The target was L-rhamnose mutarotase from a Phycisphaerae bacterium: MTSNAAKPVYGTTNPTPGQVEASGVKRMGSVFALDPEHEQLYRDLHANAWPGIVEQLHKSNIRNFSIFITELAGRKYVVSYYEYIGSDFEADQQAMAEDPETHRWWQALGPCEMPGIDCGEMDPVFLME

The starting binder was a 126-residue nanobody: EVQLQASGGGLVQAGGSLRLSCAASGRLSDDSIVAWFRQAPGKEREFVTAIHWSKDGTSYTDSVKGRFTISRDNAKNTVYLEMNSLKPEDTAVYYCATVEYVGLSYWKFAALYDYWGQGTQVTVSS

This is the structural model for those sequences.
């Protein structure tokens, strides 16, 4: 949290962290800036993701992974949403990082990112199932 | 083909500062990422910070944001870590490592890094 950040507000449609943990499903949102010279590469790769990548995502307990591209103030962004249904997120991330096909996939995508623009997890504020 | 040498560690009191250096012998490509990891006794190696070798871009783990600054000097083939406001929990062996062609979200994964330097000890006394 930055200084001056708003405080979280929990209620009937925004569960507490404890309620989220008890549910067994964590919902993750993230954003990064997309390099416009590689937008077409990004789209081409994700239209036909390698089968081993989809398999590894499943093995690492990731579900309902959706990715969107949008433009704000003249800059392209990738917005991602996914659900994590495992019990040890760090171990599941480590398994992805150790998978050789996932490594090649991430290397193929590296040029698509515009580093130097803050990339972060989004705060949940509303849940309706 | 890249060899990395981390240096600059030492003993410092809490609140103090240190500057670490990671000198590369061999060519770092324009797509290289150089990262600092640290390992305290009995713990797993953890990500501290990383910098893109040619583009603007840095990443920091939350516990060091605002206290640590990574920078590079391409002419000297060297990456620096300025550590300020040091705390006893920063005590660890610090390693630098490099990898090519990975996006910012993946810089934190130690398993991706191809070349690792020898560590330099940082000890922060209370």
């Amino acid at each position: 949290m930055t200084s001056n950040a708003a405080k979280p507000v929990y209620g009937t449609t925004n569960p507490t962290p404890g309620q989220v943990e008890a549910s067994g499903v964590k919902r993750m949102g993230s954003v990064f800036a997309l390099d416009p010279e590689h937008e077409q590469l990004y789209r081409d790769l994700h239209a036909n993701a390698w089968p081993g990548i989809v398999e590894q995502l499943h093995k690492s307990n990731i579900r309902n992974f959706s990715i969107f591209i949008t433009e704000l103030a003249g800059r392209k962004y990738v917005v991602s949403y996914y659900e994590y249904i495992g019990s040890d997120f760090e171990a599941d991330q480590q398994a992805m990082a150790e998978d050789p096909e996932t490594h090649r996939w991430w290397q193929a995508l590296g040029p698509c990112e515009m580093p130097g623009i803050d990339c972060g997890e989004m705060d949940p504020v509303f849940l309706m199932e | 083909e890249v060899q990395l040498q981390a240096s600059g560690g030492g003993l410092v009191q809490a609140g103090g500062s240190l500057r670490l250096s990671c000198a590369a012998s061999g060519r770092l490509s324009d797509d290289s990422i150089v990262a600092w990891f640290r390992q305290a006794p009995g713990k797993e190696r953890e990500f501290v910070t990383a910098i893109h070798w040619s583009k603007d871009g840095t990443s920091y783990t939350d516990s060091v944001k605002g206290r640590f600054t990574i920078s590079r000097d391409n002419a000297k083939n060297t990456v620096y870590l300025e550590m300020n406001s040091l705390k006893p929990e920063d005590t660890a062996v610090y390693y630098c490592a490099t990898v090519e062609y990975v996006g910012l979200s993946y810089w934190k994964f130690a398993a991706l890094y191809d070349y690792w330097g020898q560590g330099t000890q940082v000890t922060v006394s209370s």

The site combined a helical surface, including target Gln93, Ala97, His103, Trp106 and Gln107, with a loop carrying target Glu113, Pro115 and Gly116. The nanobody's CDR2 met the loop, while its CDR3 spanned both regions.

Numbering is sequential along each chain rather than by an antibody scheme, and residues belong to the binder unless marked as the target's. All structures and binding outcomes here came from computation, not experiment. Each step mutated the best design so far, called the reference.

## Step 1: G57L+Y101F

G57L+Y101F was predicted to be deleterious. Gly57 in CDR2 had grazed target Pro115 and Gly116, and Tyr101 in CDR3 had rested against target Gln107. The pair added bulk at one position and removed a hydroxyl at the other, but the variant could not be placed reliably, and neither change could be singled out.

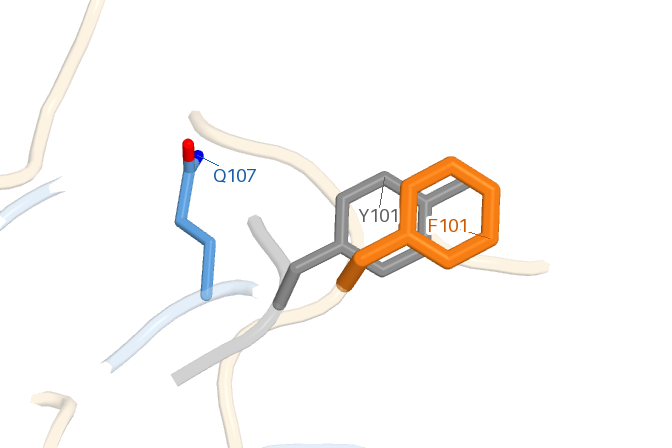
Y101F beside target Gln107, with the old side chain in gray, the new one in orange and the target in blue. Here and below, any dashes link polar atoms that lie close in one sampled model; the discussion ignores those that don't recur across predictions.

## Step 2: Y101H

Y101H was predicted to be neutral, so the reference stayed. A smaller, more polar ring seemed tolerable where tyrosine had met target Gln107, although its own contacts were uncertain.

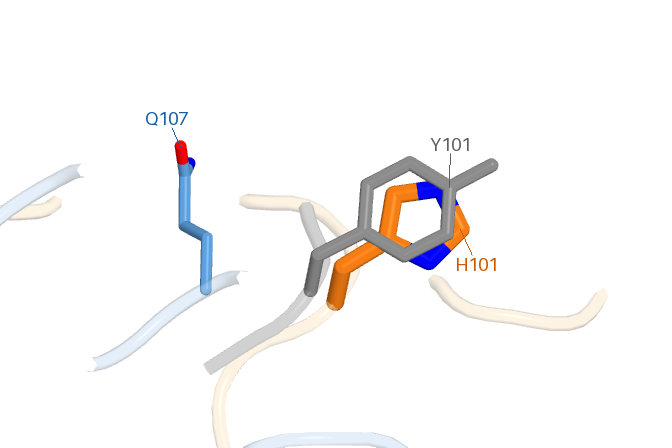
Y101H next to target Gln107.

## Step 3: F109N

F109N was expected to reduce affinity. Phe109 in CDR3 had lain against target Gln93, Ala97 and Trp106. No dependable pose emerged, but a small amide probably could not replace the ring's broad nonpolar surface.

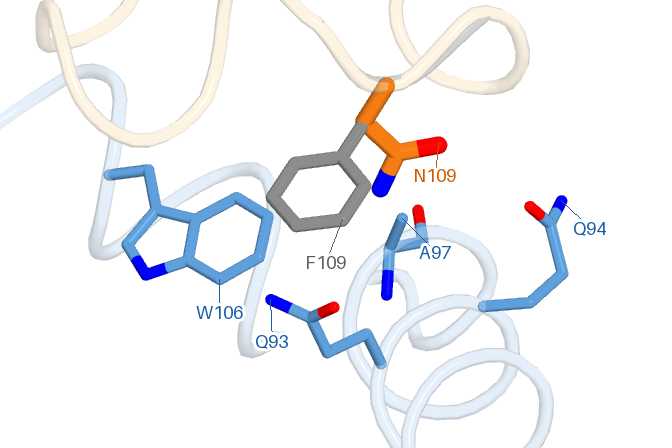
F109N laid onto the earlier design's pose, with target Gln93, Gln94, Ala97 and Trp106.

## Step 4: K108A

The prediction for K108A was deleterious. Lys108 in CDR3 had only brushed target Gln93, and the variant's placement was uncertain, so the contacts did not explain the cost of removing this long, charged side chain.

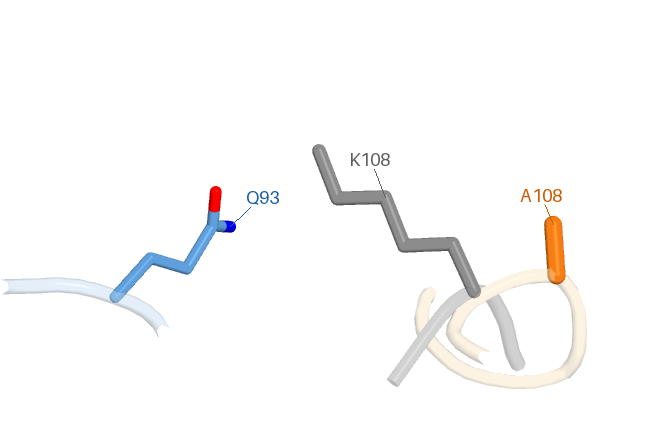
K108A near target Gln93.

## Step 5: G57S+F109Y

Reduced affinity was expected from G57S+F109Y. Serine added a side chain near the target loop, and tyrosine added a hydroxyl to the ring that had touched target Ala97 and Trp106. Either might have crowded its neighbours, but there was no trustworthy pose to check.

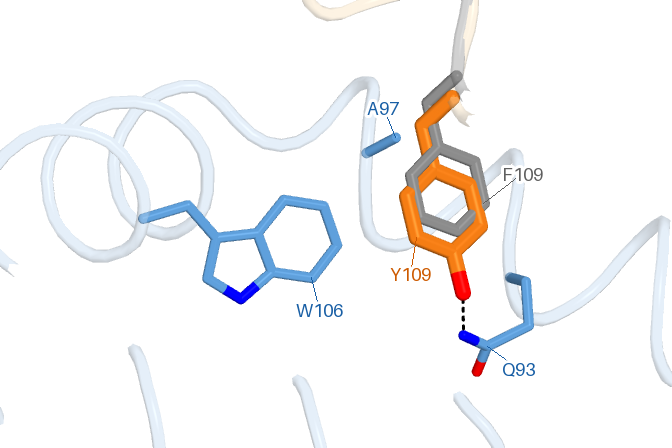
F109Y with target Gln93, Ala97 and Trp106.

## Step 6: G57L+Y106F

G57L+Y106F was predicted to be deleterious, with its binding geometry unresolved. Tyr106 in CDR3 had leaned on target Trp106, and phenylalanine preserved its ring. Replacing Gly57 again accompanied a setback, suggesting a need for glycine's small size or flexibility, though no variant isolated it.

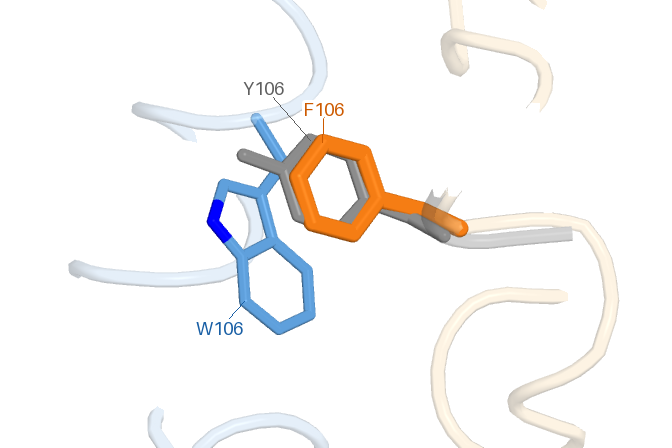
Y106F beside target Trp106.

## Step 7: E100S+Y106L

E100S+Y106L was expected to reduce affinity. Glu100 in CDR3 had hydrogen-bonded to target Gln107 through its backbone, as serine could in principle, while leucine removed the aromatic ring facing target Trp106. Without a reliable pose, the cause remained open.

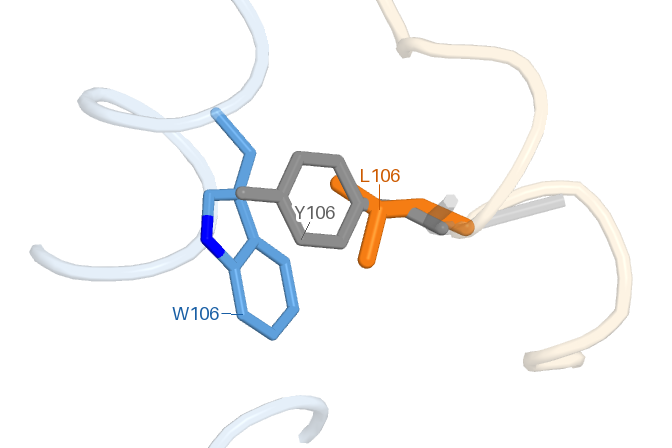
Y106L beside target Trp106.

## Step 8: Y101N

Y101N was predicted to be strongly beneficial and became the reference. Asn101 kept tyrosine's contact with target Gln107 and added a backbone-to-backbone hydrogen bond with target Gly110. Because that bond used no side-chain atoms, asparagine probably acted indirectly, perhaps by letting CDR3 settle better against the helical surface.

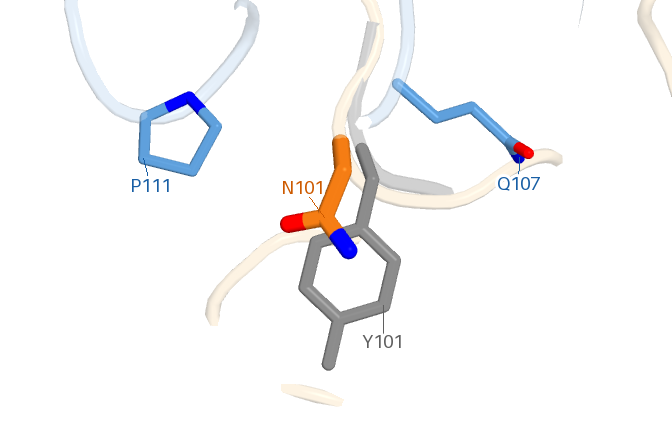
Y101N with target Gln107 and Pro111.

## Step 9: F109T

F109T was expected to reduce affinity sharply. The variant had no dependable pose, but threonine, like asparagine earlier, was presumably too small and polar to cover target Gln93, Ala97 and Trp106 as phenylalanine had.

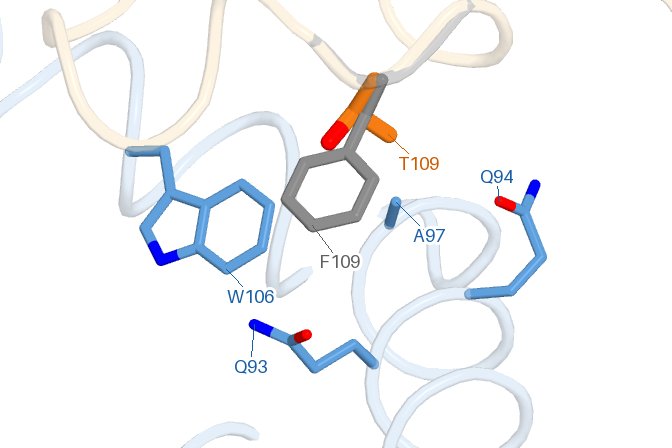
F109T laid onto the earlier design's pose, with target Gln93, Gln94, Ala97 and Trp106.

## Step 10: G57L+L104E

G57L+L104E was predicted to be strongly deleterious. Leu104 in CDR3 had touched target Pro115 and bonded through its backbone to target Glu113. Glutamate may have been repelled by this acidic loop, but the new geometry was uncertain and Gly57 had changed too.

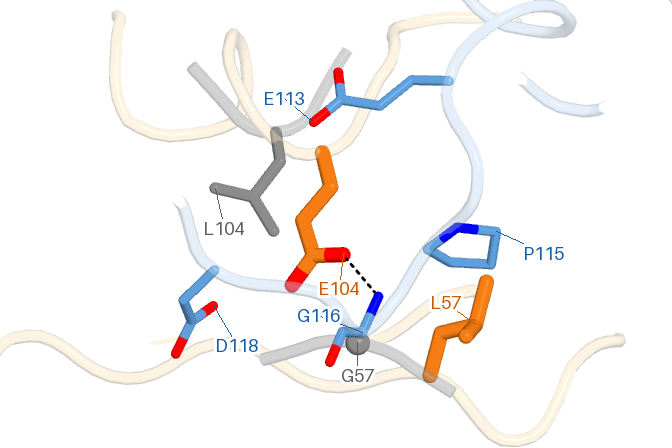
G57L+L104E with target Glu113, Pro115, Gly116 and Asp118.

## Step 11: K55I+E100N

A large reduction in affinity was expected from K55I+E100N. In the reference, Lys55 in CDR2 formed a salt bridge with target Asp35, bonded to the backbone of target Glu113 and touched target Pro115. Isoleucine could supply neither polar interaction. That was a plausible cause, although the pose was unresolved and Asn100 may have contributed.

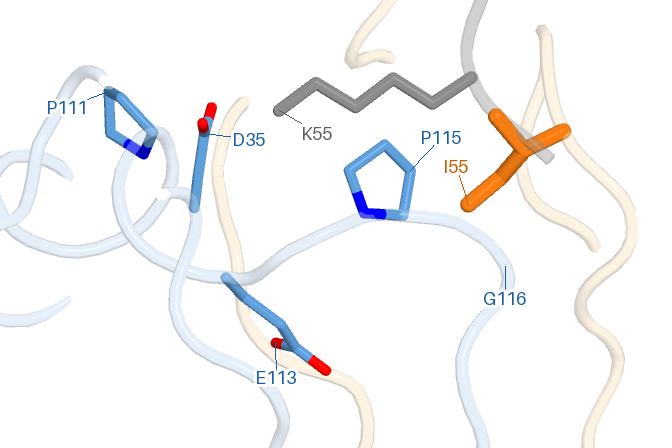
K55I with target Asp35, Pro111, Glu113, Pro115 and Gly116.

## Step 12: E100T+L104R

E100T+L104R was expected to enhance affinity, and both mutations were carried forward. Thr100 preserved the backbone bond to target Gln107. Arg104 kept its backbone bond to target Glu113, and added hydrogen bonds to the backbones of target Pro115 and Ile117 and a salt bridge with target Asp118. A long, positive side chain seemed to suit the acidic loop, though its effect was not isolated.

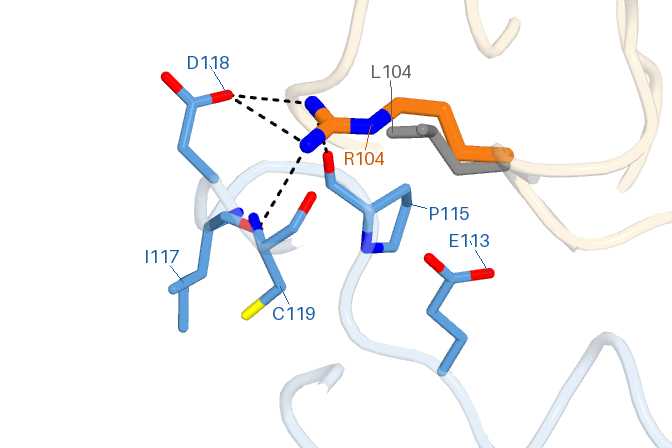
L104R with target Glu113, Pro115, Ile117, Asp118 and Cys119.

## Step 13: A111H+D114L

A111H+D114L, both in CDR3, was predicted to be strongly deleterious. His111 retained alanine's contact with target Glu98 and bonded to target Gln94, while Leu114 lost aspartate's faint contacts with target His103 and Gln107. Despite some gains elsewhere, Asn101 lost its hold on target Gln107 and Gly110, and Arg104 its bond to target Pro115. The pair may have shifted the whole loop.

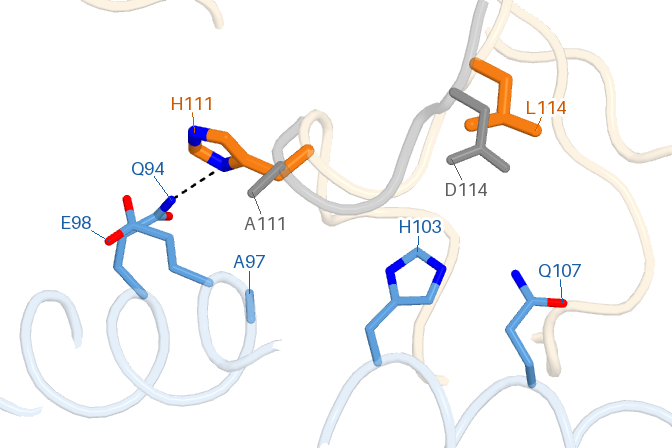
A111H+D114L with target Gln94, Ala97, Glu98, His103 and Gln107.

## Step 14: T100E+V102L

T100E+V102L was predicted to be neutral and was not kept. Glu100 made the same backbone bond as threonine, and Leu102, like valine, only skimmed target Trp106, Gln107 and Gly110. Ala111 lost contact with target Glu98, and Asn101 its bond to target Gly110, suggesting that this bond was not the whole explanation for step 8.

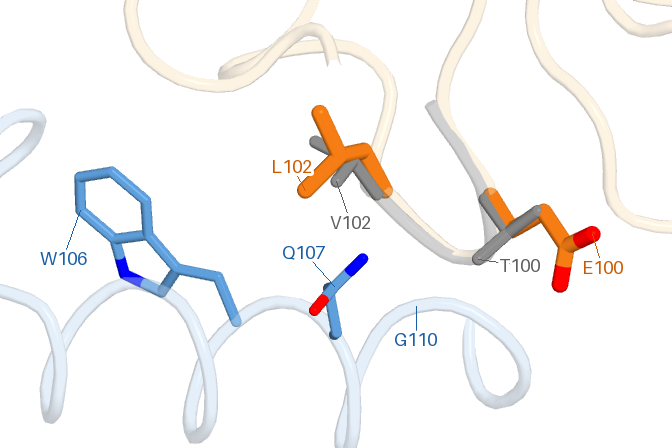
T100E+V102L with target Trp106, Gln107 and Gly110.

## Step 15: Y106N+L112V

Y106N+L112V was predicted to be beneficial and became the reference. Both smaller CDR3 residues kept their predecessors' partners: target Trp106 for Asn106, and target His103 and Trp106 for Val112. Nearby, Ser105 gained backbone and side-chain hydrogen bonds to target Glu113, and Arg104 came to rest on target Pro115. Shedding bulk may have let these neighbours fit more closely.

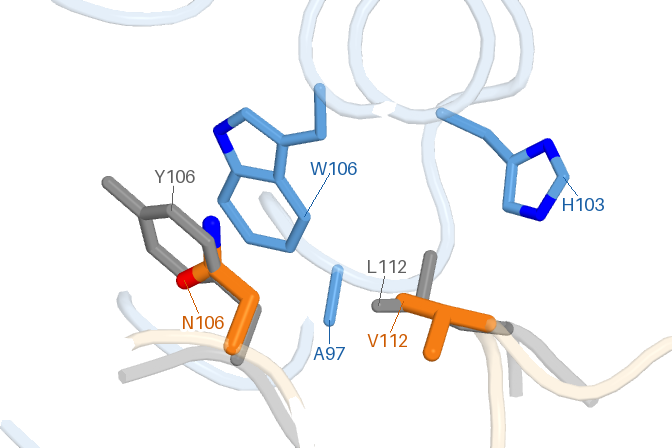
Y106N+L112V with target Ala97, His103 and Trp106.

## Step 16: G103D+S105K

G103D+S105K was expected to reduce affinity greatly. Gly103 had made only light contact, whereas Asp103 put a negative charge close to target Glu113. Lys105 lost both of serine's bonds to that glutamate and found no steady partner, despite its complementary charge. Repulsion and lost bonds were both plausible causes.

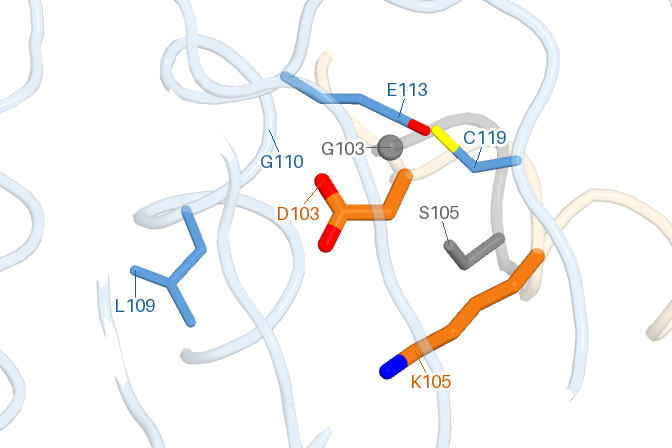
G103D+S105K with target Leu109, Gly110, Glu113 and Cys119.

## Step 17: N101T+F109R

The prediction for N101T+F109R was deleterious. Thr101 still touched target Pro111 but lost target Gln107 and Gly110. Arg109 stayed against target Trp106 and bonded to target Gln93, yet no longer covered target Ala97. Ala111 and Val112 also lost packing, and new contacts at Arg104 and Asp114 apparently did not compensate.

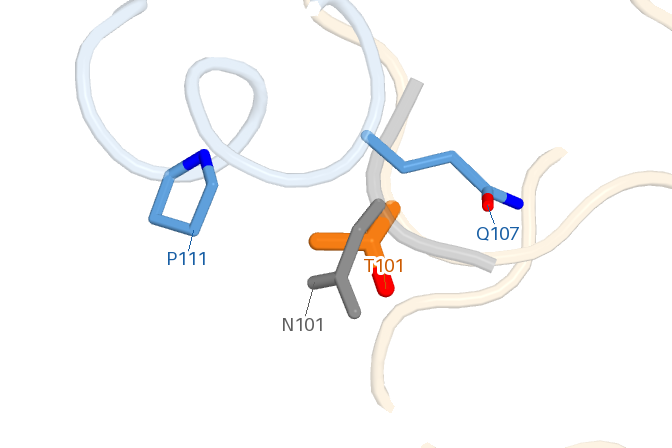
N101T with target Gln107 and Pro111.

## Step 18: S105P+N106S

S105P+N106S was predicted to be strongly deleterious. Proline, lacking both a hydroxyl and a backbone NH, lost serine's bonds to target Glu113, while Ser106 still touched target Trp106. Among other shifts, Arg104 moved its salt bridge from target Asp118 to target Glu113, suggesting a wider rearrangement.

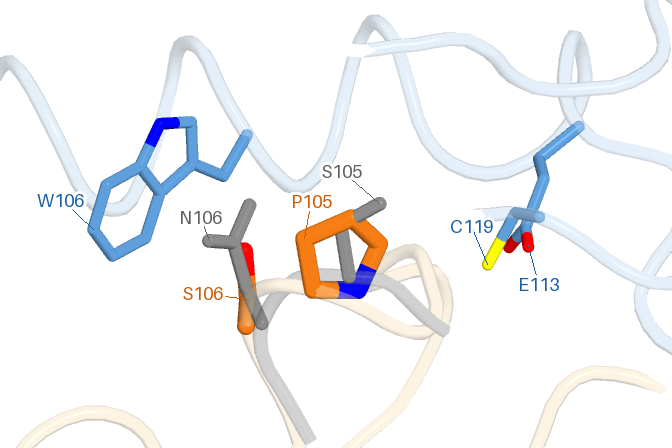
S105P+N106S with target Trp106, Glu113 and Cys119.

## The resulting design

The best design came from step 15 and carried E100T+Y101N+L104R+Y106N+L112V, together expected to enhance affinity greatly over the start.

Its sequence was: EVQLQASGGGLVQAGGSLRLSCAASGRLSDDSIVAWFRQAPGKEREFVTAIHWSKDGTSYTDSVKGRFTISRDNAKNTVYLEMNSLKPEDTAVYYCATVTNVGRSNWKFAAVYDYWGQGTQVTVSS

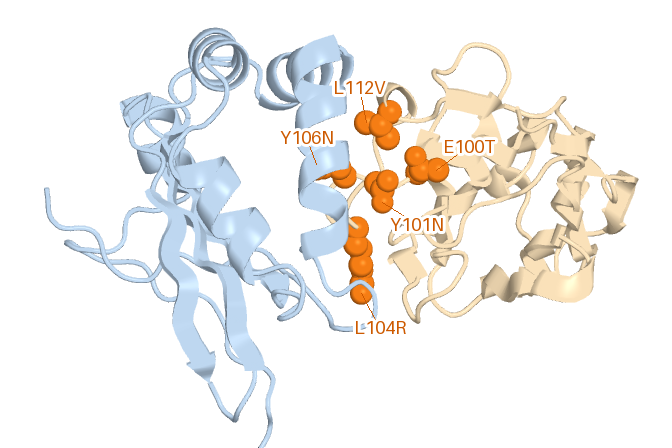
The final complex, with the target in pale blue, the binder in pale orange and the changed side chains as orange spheres.

Along the target's helical surface, the predictions favored asparagine at binder position 101, the only gain traced to a single mutation, and phenylalanine at 109 over target Ala97 and Trp106. The smaller Asn106 and Val112 were favored as a pair. Position 100 bonded through its backbone and appeared to accept threonine or glutamate.

At the target's acidic loop, the predictions favored a long, positive Arg104 reaching target Asp118 and a small hydrogen-bonding Ser105 beside target Glu113. His52, Lys55 and Trp107 packed around target Pro115, while Asp56 paired its backbone with that of target Gly116.

The predictions argued most directly against small polar residues at 109 and alanine at 108. On the weaker evidence of paired mutations, they also favored keeping Gly57 and Lys55, and avoiding acids at 103 or 104, lysine or proline at 105, and the combination A111H+D114L.